Exploring a minibinder's interface with a dioxygenase family protein

The target is a phytanoyl-CoA dioxygenase family protein. Its site combines several strands with surrounding loops, offering hydrophobic, polar and charged groups.

Target sequence: MLTPEQLESFKDNAYLILPGFVEAEQIASWHEQFWAHIDADAQDSTTWPDEYVIGDFSVSPRLGELPEMQVIVDQIGGGSFTGGGGSMLVQWPKSTRANWQMPEAGHIDGYGPGGWSGGFMLGATTYLEPVEEQGGGFVYWPKSHHGVHDFFHEFPDQLAGSFTERDDWEDRKWGMFSDRSPTDPVEFTGQAGDLILWHCFLCHTGSTNVRSRPRQAVFSRWHHADREEMKYDVPEDLWKYWAI

Starting 75-residue minibinder: MKAYKLEIQVPKDGNPGEEETVEVVARQKSEKIYTVEKDGEVIGEITAPSADPSAEDIVYETRGKLMQLQLEALQ

A model of the two together, with the target as the first chain:
């Protein structure tokens, strides 16, 4: 279970990092599963795919199925959060760029054509191998949840996607939330098994990888059980549908 | 020019809670423009946020395009 100090930090920052959360034996099992799935050798980069393989592969057990994960999610959601996957997304070290750049803009999940889907509450991400700076890490904007909350209250028609009907939508959709963040973006770097919890309004994105090892991220996402009733509802109290 | 082989989960027939996997290739056409190909046929285009996008950028844009095409097919 998270401590009161950790819960306060999560509410203040929209994220919380849990070092060593996934045990090494579980990480080794997931690592073996993935590399067997793509029929490649993790120790021989000549066997790695020339093109990204990004798809329906999920680790087993899923990250959301781990007992220690379920305890935290039930604490945060009061038993109302459902889902909990284990899908992988890999950022291969095949960038040709000599100088890496921090992403200038991020997004929130569940927003796009047709507006905000609602009911998405919480994400979690962990790595199967260490990720160093400029190694393709998950990038996030600390405290960005307040700016997103304010945006939807200021522009409530955007929940139904009216912004996406503008002639210049394709030029402006990147950055519409992260530009309101009070902070600069930060890379989630760390060891295999380190985990980041992230609020649904945490602005985030992937980054490119100029290092030698692939960034092997496992994601899990949870929705509220009553998501159909919450569709297009961004309440005055950001934490209304949470138990924290 | 880059090419991404993708397996994207989208709602099946627009139904929440039912998903299907769509296999596509996002192939770089120009600096930021990628064609989305299904079974060798171009079905749409996406715009990356930069000249060197992350895998997440491509997945996010491609899924959005697939969802857009589903919505248009219902009209």
């Amino acid at each position: 279970m998270l401590t009161p100090e950790q819960l306060e930090s999560f509410k203040d920052n929209a994220y919380l990092i849990l070092p060593g959360f996934v045990e090494a034996e579980q990480i080794a099992s997931w690592h073996e599963q993935f590399w067997a799935h793509i029929d490649a050798d993790a120790q021989d980069s000549t066997t790695w795919p020339d093109e990204y393989v990004i798809g329906d592969f999920s680790v087993s057990p899923r990250l959301g199925e781990l007992p220690e994960m379920q305890v935290i999610v039930d604490q945060i959601g009061g038993g109302s959060f459902t889902g909990g996957g284990g899908s992988m997304l890999v950022q291969w070290p095949k960038s040709t760029r000599a100088n890496w750049q921090m992403p200038e803009a991020g997004h929130i999940d569940g927003y796009g054509p047709g507006g905000w889907s609602g009911g998405f509450m919480l994400g979690a991400t962990t790595y199967l191998e260490p990720v160093e700076e400029q190694g393709g890490g998950f990038v996030y904007w600390p405290k960005s949840h307040h700016g997103v909350h304010d945006f939807f209250h200021e522009f409530p028609d955007q929940l139904a996607g009216s912004f996406t009907e503008r002639d210049d939508w394709e030029d402006r959709k990147w950055g519409m939330f992260s530009d309101r963040s009070p902070t600069d973006p930060v890379e989630f770097t760390g060891q295999a098994g380190d985990l980041i919890l992230w609020h649904c309004f945490l602005c985030h994105t992937g980054s490119t990888n100029v290092r030698s090892r692939p960034r092997q991220a496992v994601f899990s996402r949870w929705h509220h059980a009553d998501r159909e009733e919450m569709k297009y509802d961004v309440p005055e109290d950001l934490w209304k549908y949470w138990a924290i | 020019m880059k090419a991404y082989k993708l397996e994207i989960q989208v709602p099946k027939d627009g139904n929440p809670g039912e998903e299907e996997t769509v296999e596509v290739v996002a192939r770089q056409k120009s600096e930021k423009i990628y064609t989305v190909e299904k079974d060798g046929e171009v079905i749409g285009e996406i715009t990356a946020p930069s000249a060197d996008p992350s895998a997440e950028d491509i997945v996010y844009e491609t899924r959005g395009k697939l969802m857009q095409l589903q919505l248009e097919a219902l009209q």

All structures and binding outcomes here are computed rather than measured. Each candidate makes two changes to the binder, starting from the parent, the best design so far.

Are leucine in place of Lys5 and arginine in place of Tyr60 bad news for predicted binding?

Result: Yes, very bad. No reliable placement emerges. The parent's Tyr60 rests against target His107 and Trp174, which may suit a ring better than a flexible, charged chain.

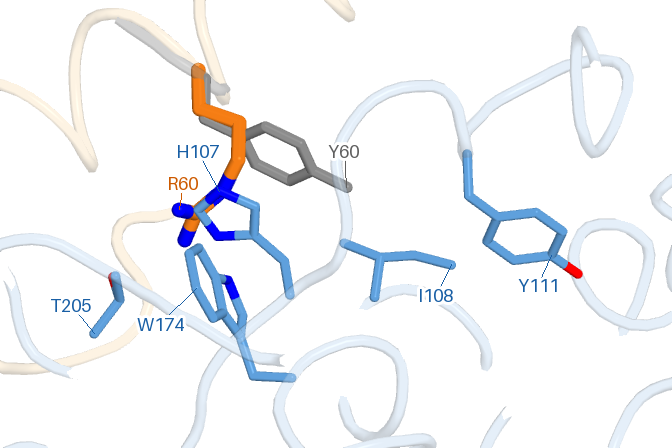
Arginine (orange) in place of Tyr60 (gray), overlaid on the parent's pose near target His107 and Trp174 (blue). Here and below, any dashes link polar atoms that lie close in one sampled model; only those that persist from model to model count as bonds in the text.

Are histidines in place of Gln9 and Ala55 predicted to enhance affinity, reduce it, or neither?

Result: Reduce it greatly. The binder's position becomes uncertain. Gln9 has no lasting contact, whereas Ala55's backbone hydrogen-bonds to target Gln91, where a ring may be too bulky.

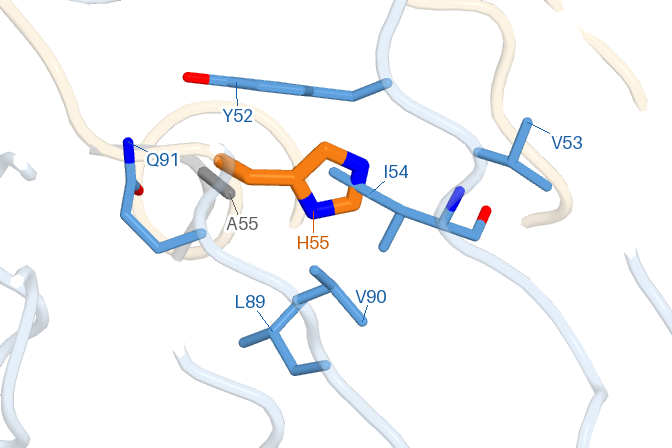
Histidine in place of Ala55, overlaid on the parent's pose near target Leu89 and Gln91.

What do aspartate in place of Pro16 and serine in place of Tyr60 do to the complex's modelled strength?

Result: Weaken it greatly. Little Ser60 hydrogen-bonds to target His107 but no longer reaches Trp174 or Tyr111. Asp16 loses proline's faint contacts, and the binder shifts.

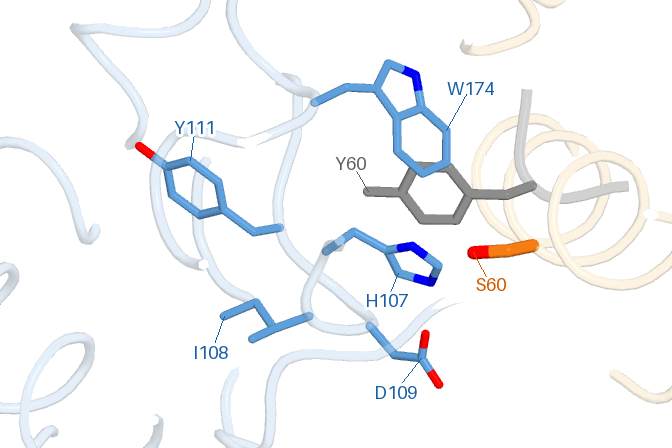
Serine in place of Tyr60, near target His107, Tyr111 and Trp174.

Are valine in place of Ala55 and phenylalanine in place of Tyr60 bad news for predicted binding?

Result: No, good news, and this becomes the parent. Val55 keeps the backbone bond and adds packing against target Leu89 and Gln91. Phe60 gives up the bond to target Tyr111 but nestles among His107, Trp169, Lys173 and Trp174. Fuller hydrophobic packing at either position could explain the gain.

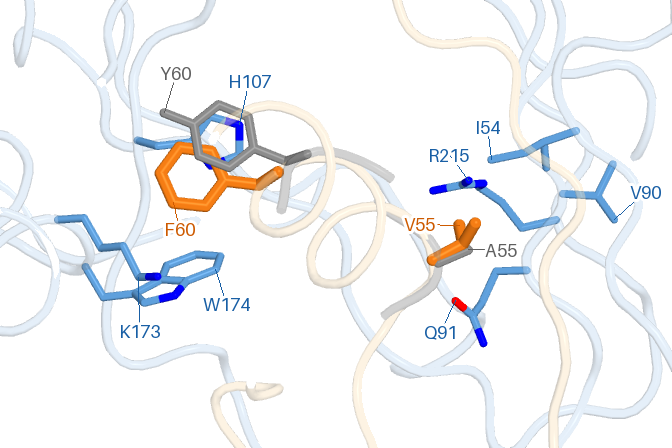
Valine in place of Ala55 and phenylalanine in place of Tyr60, near target Gln91, His107 and Trp174.

Are alanine in place of Lys5 and tyrosine in place of Phe60 expected to enhance affinity, reduce it, or neither?

Result: Reduce it sharply. No dependable complex is predicted. Alanine cannot keep Lys5's salt bridge to target Asp56, and tyrosine's hydroxyl may disturb the new packing.

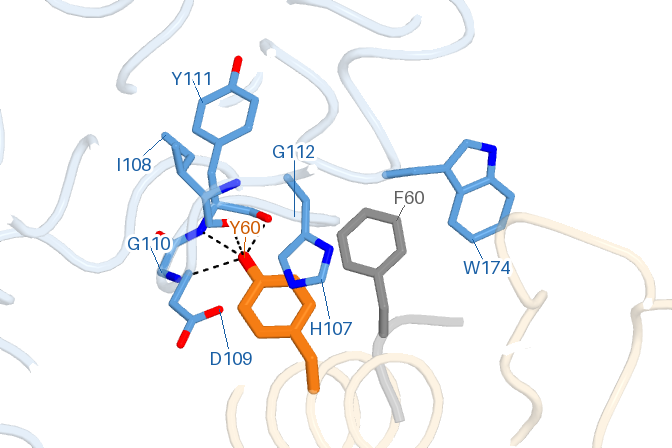
Tyrosine in place of Phe60, near target His107 and Trp174.

What do lysine in place of Gly17 and histidine in place of Phe60 do to predicted binding strength?

Result: Weaken it greatly. The binder cannot be placed reliably. Lysine may strain the loop where Gly17's backbone bonds to target Arg227, while histidine offers less hydrophobic surface than phenylalanine.

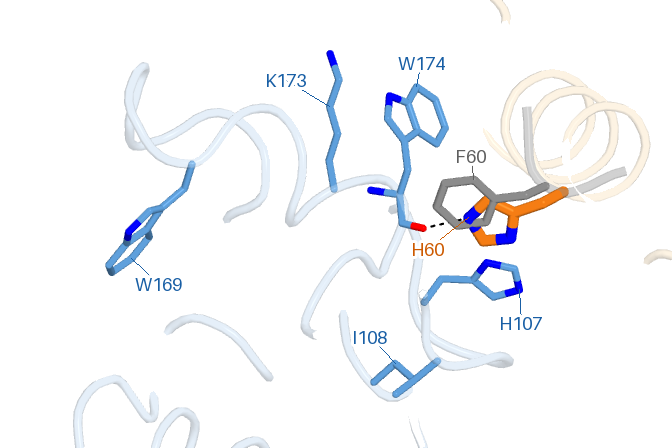
Histidine in place of Phe60, near target His107, Trp169 and Trp174.

Are methionine in place of Leu6 and glutamine in place of Pro16 bad news for modelled binding?

Result: No, good news, and both carry forward. Met6 packs against target Ile54, which the parent's leucine misses, and binder Glu7 gains a backbone bond there. Gln16 trades packing on target Ser117 and Lys231 for glancing contacts. A better-seated strand is plausible, though neither change is tested alone.

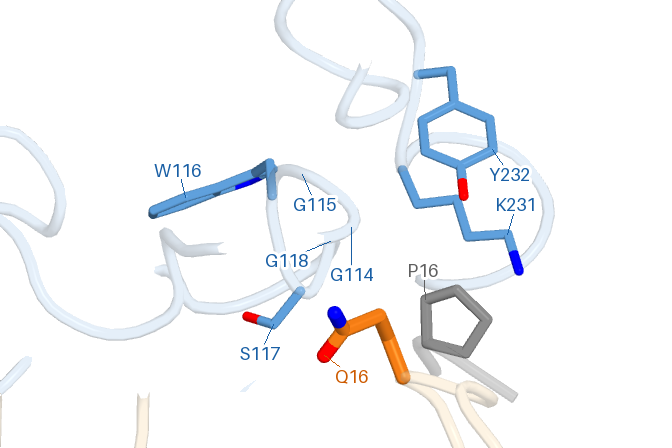
Glutamine in place of Pro16, near target Gly114, Trp116 and Ser117.

Are tyrosine in place of Asp57 and valine in place of Gln68 predicted to enhance affinity, reduce it, or neither?

Result: Reduce it greatly. No convincing arrangement appears. Tyrosine may crowd the spot where Asp57 hydrogen-bonds to target Thr205. Valine, a poorer helix former, may disrupt Gln68's packing on target Pro113.

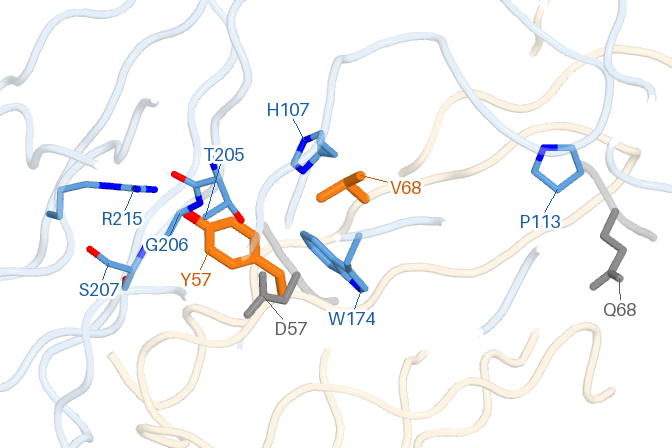
Tyrosine in place of Asp57 and valine in place of Gln68, overlaid on the parent's pose near target Thr205 and Pro113.

What do tyrosine in place of Met6 and arginine in place of Asn15 do to the complex's computed strength?

Result: Weaken it. Tyr6 only grazes target Gly55, and binder positions 6, 7 and 59 lose contacts with target Ile54, suggesting the rigid ring fits poorly. Position 15 stays unengaged.

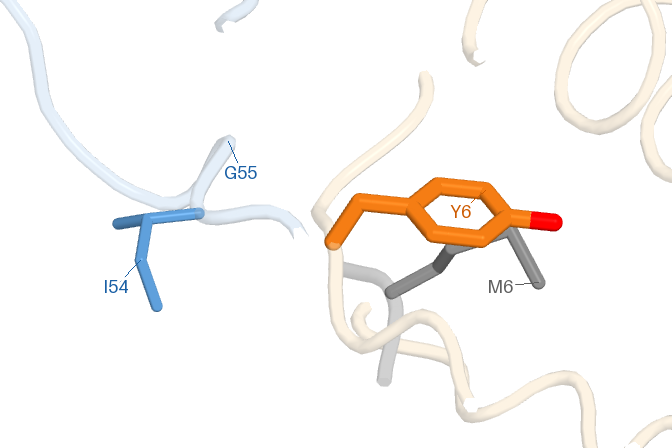
Tyrosine in place of Met6, near target Ile54 and Gly55.

Are glutamate in place of Lys2 and asparagine in place of Ser50 bad news for predicted binding?

Result: No, good news, giving a new parent. Where serine has no regular partner, Asn50 meets target Pro103 and Ala105 and hydrogen-bonds to the backbone of Glu104 and Ala105. Its longer amide probably fastens the loops together, although Glu2, which lacks stable contacts, might contribute indirectly.

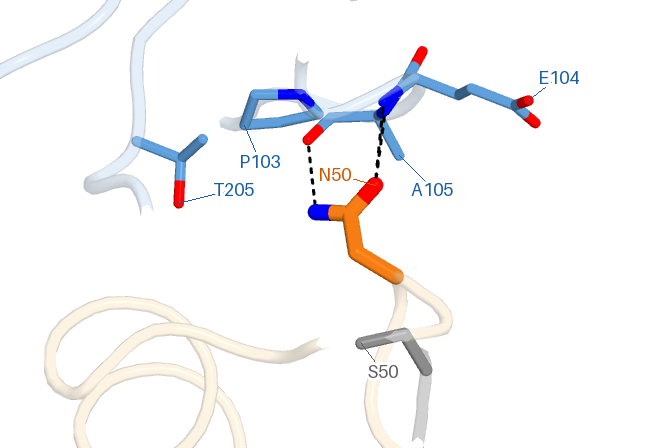
Asparagine in place of Ser50, near target Pro103, Glu104 and Ala105.

Are proline in place of Val55 and tyrosine in place of Phe60 expected to enhance affinity, reduce it, or neither?

Result: Reduce it greatly. Pro55 still packs but, lacking an amide hydrogen, loses the backbone bond to target Gln91. Tyr60 bonds to target Tyr111, yet the binder shifts and Asn50 loses contacts.

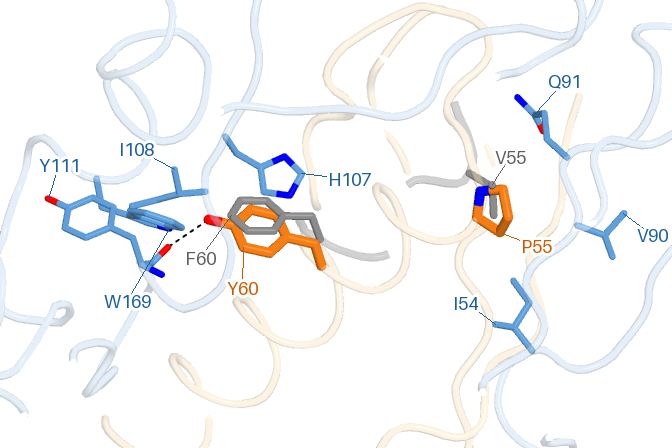
Proline in place of Val55 and tyrosine in place of Phe60, near target Gln91, His107 and Tyr111.

What do aspartate in place of Ser54 and glutamine in place of Met67 do to modelled binding strength?

Result: Weaken it sharply. Aspartate cannot donate serine's hydrogen bond to the backbone of target Gly206, and polar Gln67 merely brushes target Pro113, where methionine packs. The binder moves, loosening Asn50.

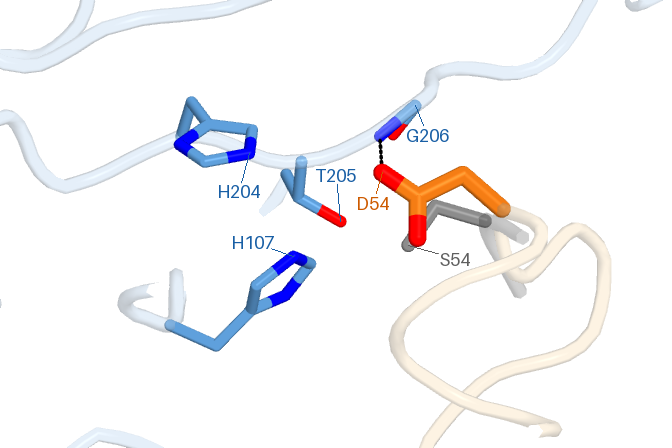
Aspartate in place of Ser54, with the parent overlaid on the new pose near target Thr205 and Gly206.

Are aspartate in place of Glu56 and alanine in place of Asp57 bad news for predicted binding?

Result: Yes, very bad. The salt bridge from position 56 to target Arg215 survives, but both shortened side chains lose target Thr205, and binder Asn50 loses contacts too. Reach seems to matter here.

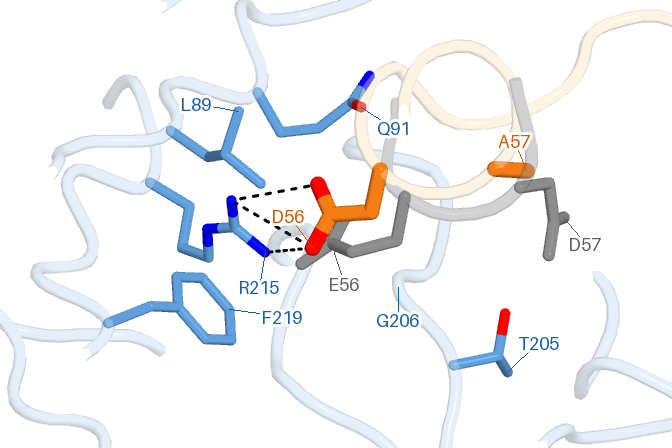
Aspartate in place of Glu56 and alanine in place of Asp57, near target Thr205 and Arg215.

Are lysine in place of Asn50 and leucine in place of Val55 predicted to enhance affinity, reduce it, or neither?

Result: Reduce it greatly. No trustworthy placement remains. Lysine removes the amide that grips the target's backbone, and leucine may overfill valine's space beside target Ile54, Leu89 and Gln91.

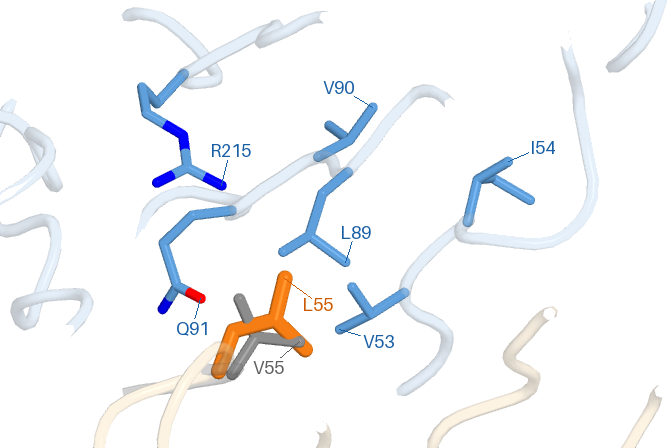
Leucine in place of Val55, near target Ile54, Leu89 and Gln91.

What do leucine in place of Met6 and glutamine in place of Met67 do to the complex's predicted strength?

Result: Weaken it. Gln67 still meets target Pro113, but Leu6 leaves target Ile54, and binder Glu7 loses its backbone bond there. The strand shifts toward target Tyr52, perhaps because branched leucine adapts less readily than methionine.

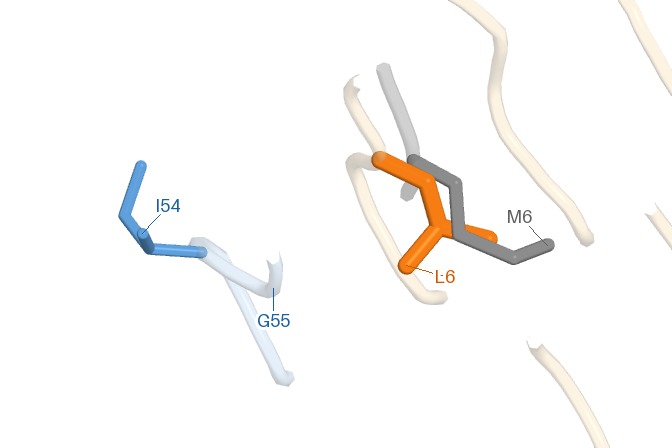
Leucine in place of Met6, near target Ile54 and Gly55.

Are arginine in place of Glu7 and phenylalanine in place of Glu56 bad news for computed binding?

Result: Yes, very bad. The binder finds no clear position. Arginine might relieve Glu7's repulsion from target Asp56, but phenylalanine adds bulk and cannot form the salt bridge to target Arg215.

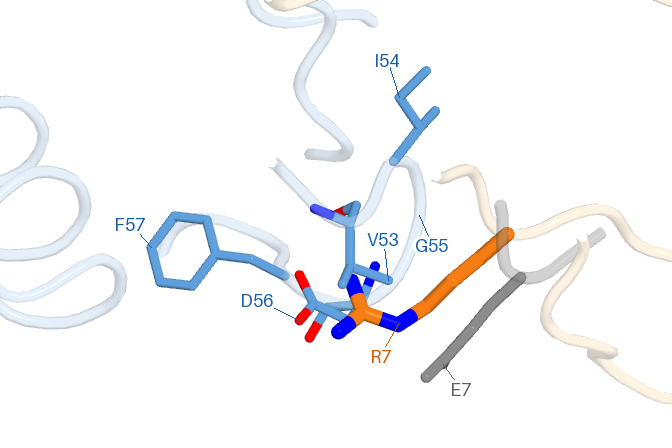
Arginine in place of Glu7, overlaid on the parent's pose near target Ile54 and Asp56.

Are proline in place of Val55 and glutamate in place of Gln68 expected to enhance affinity, reduce it, or neither?

Result: Reduce it. Proline again loses the bond to target Gln91, the binder shifts, and Asn50 loosens. Glu68 keeps its packing on target Pro113 but may be repelled by target Glu170.

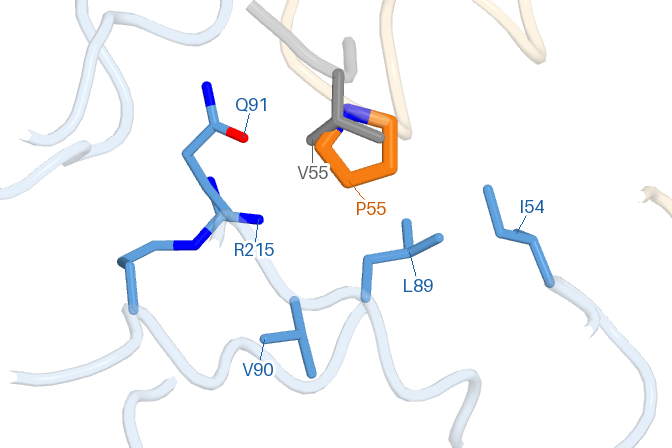
Proline in place of Val55, near target Ile54, Leu89 and Gln91.

The best design carries Glu2, Met6, Gln16, Asn50, Val55 and Phe60. It is predicted to bind far better than the start, with a confidently modelled interface.

Its sequence: MEAYKMEIQVPKDGNQGEEETVEVVARQKSEKIYTVEKDGEVIGEITAPNADPSVEDIVFETRGKLMQLQLEALQ

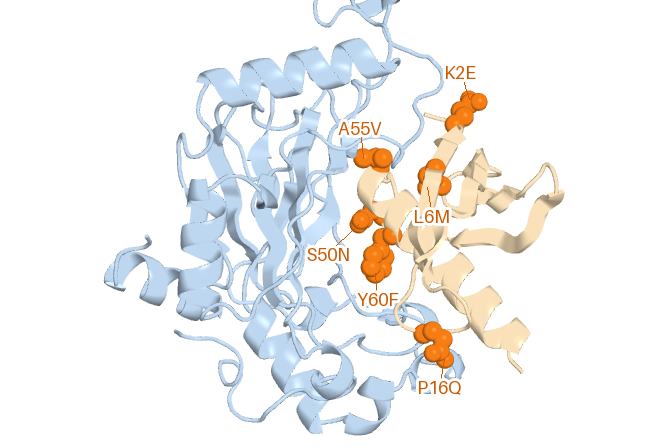
The final complex, with the target pale blue, the binder pale orange and side chains differing from the start as orange spheres.

What does this target want from a binder? Because changes come in pairs, single-position preferences are inferences. The predictions favor a strand that pairs with the backbone of target Ile54, with flexible Met6 packing there and Lys5 near a target acid. In the binder's loop, they favor hydrogen-bond donors, Asn50 and Ser54, facing exposed target backbone.

Along the binder's helix, they favor compact Val55 against target Ile54, Leu89 and Gln91, the acids Glu56 and Asp57 reaching target Arg215 and Thr205, aromatic Phe60 against target His107, Gly175 and Met176, and Met67 and Gln68 on target Pro113. They disfavor proline or larger side chains at binder position 55, more polar replacements at 60, leucine or tyrosine at 6, and shorter or aromatic residues at 56 and 57.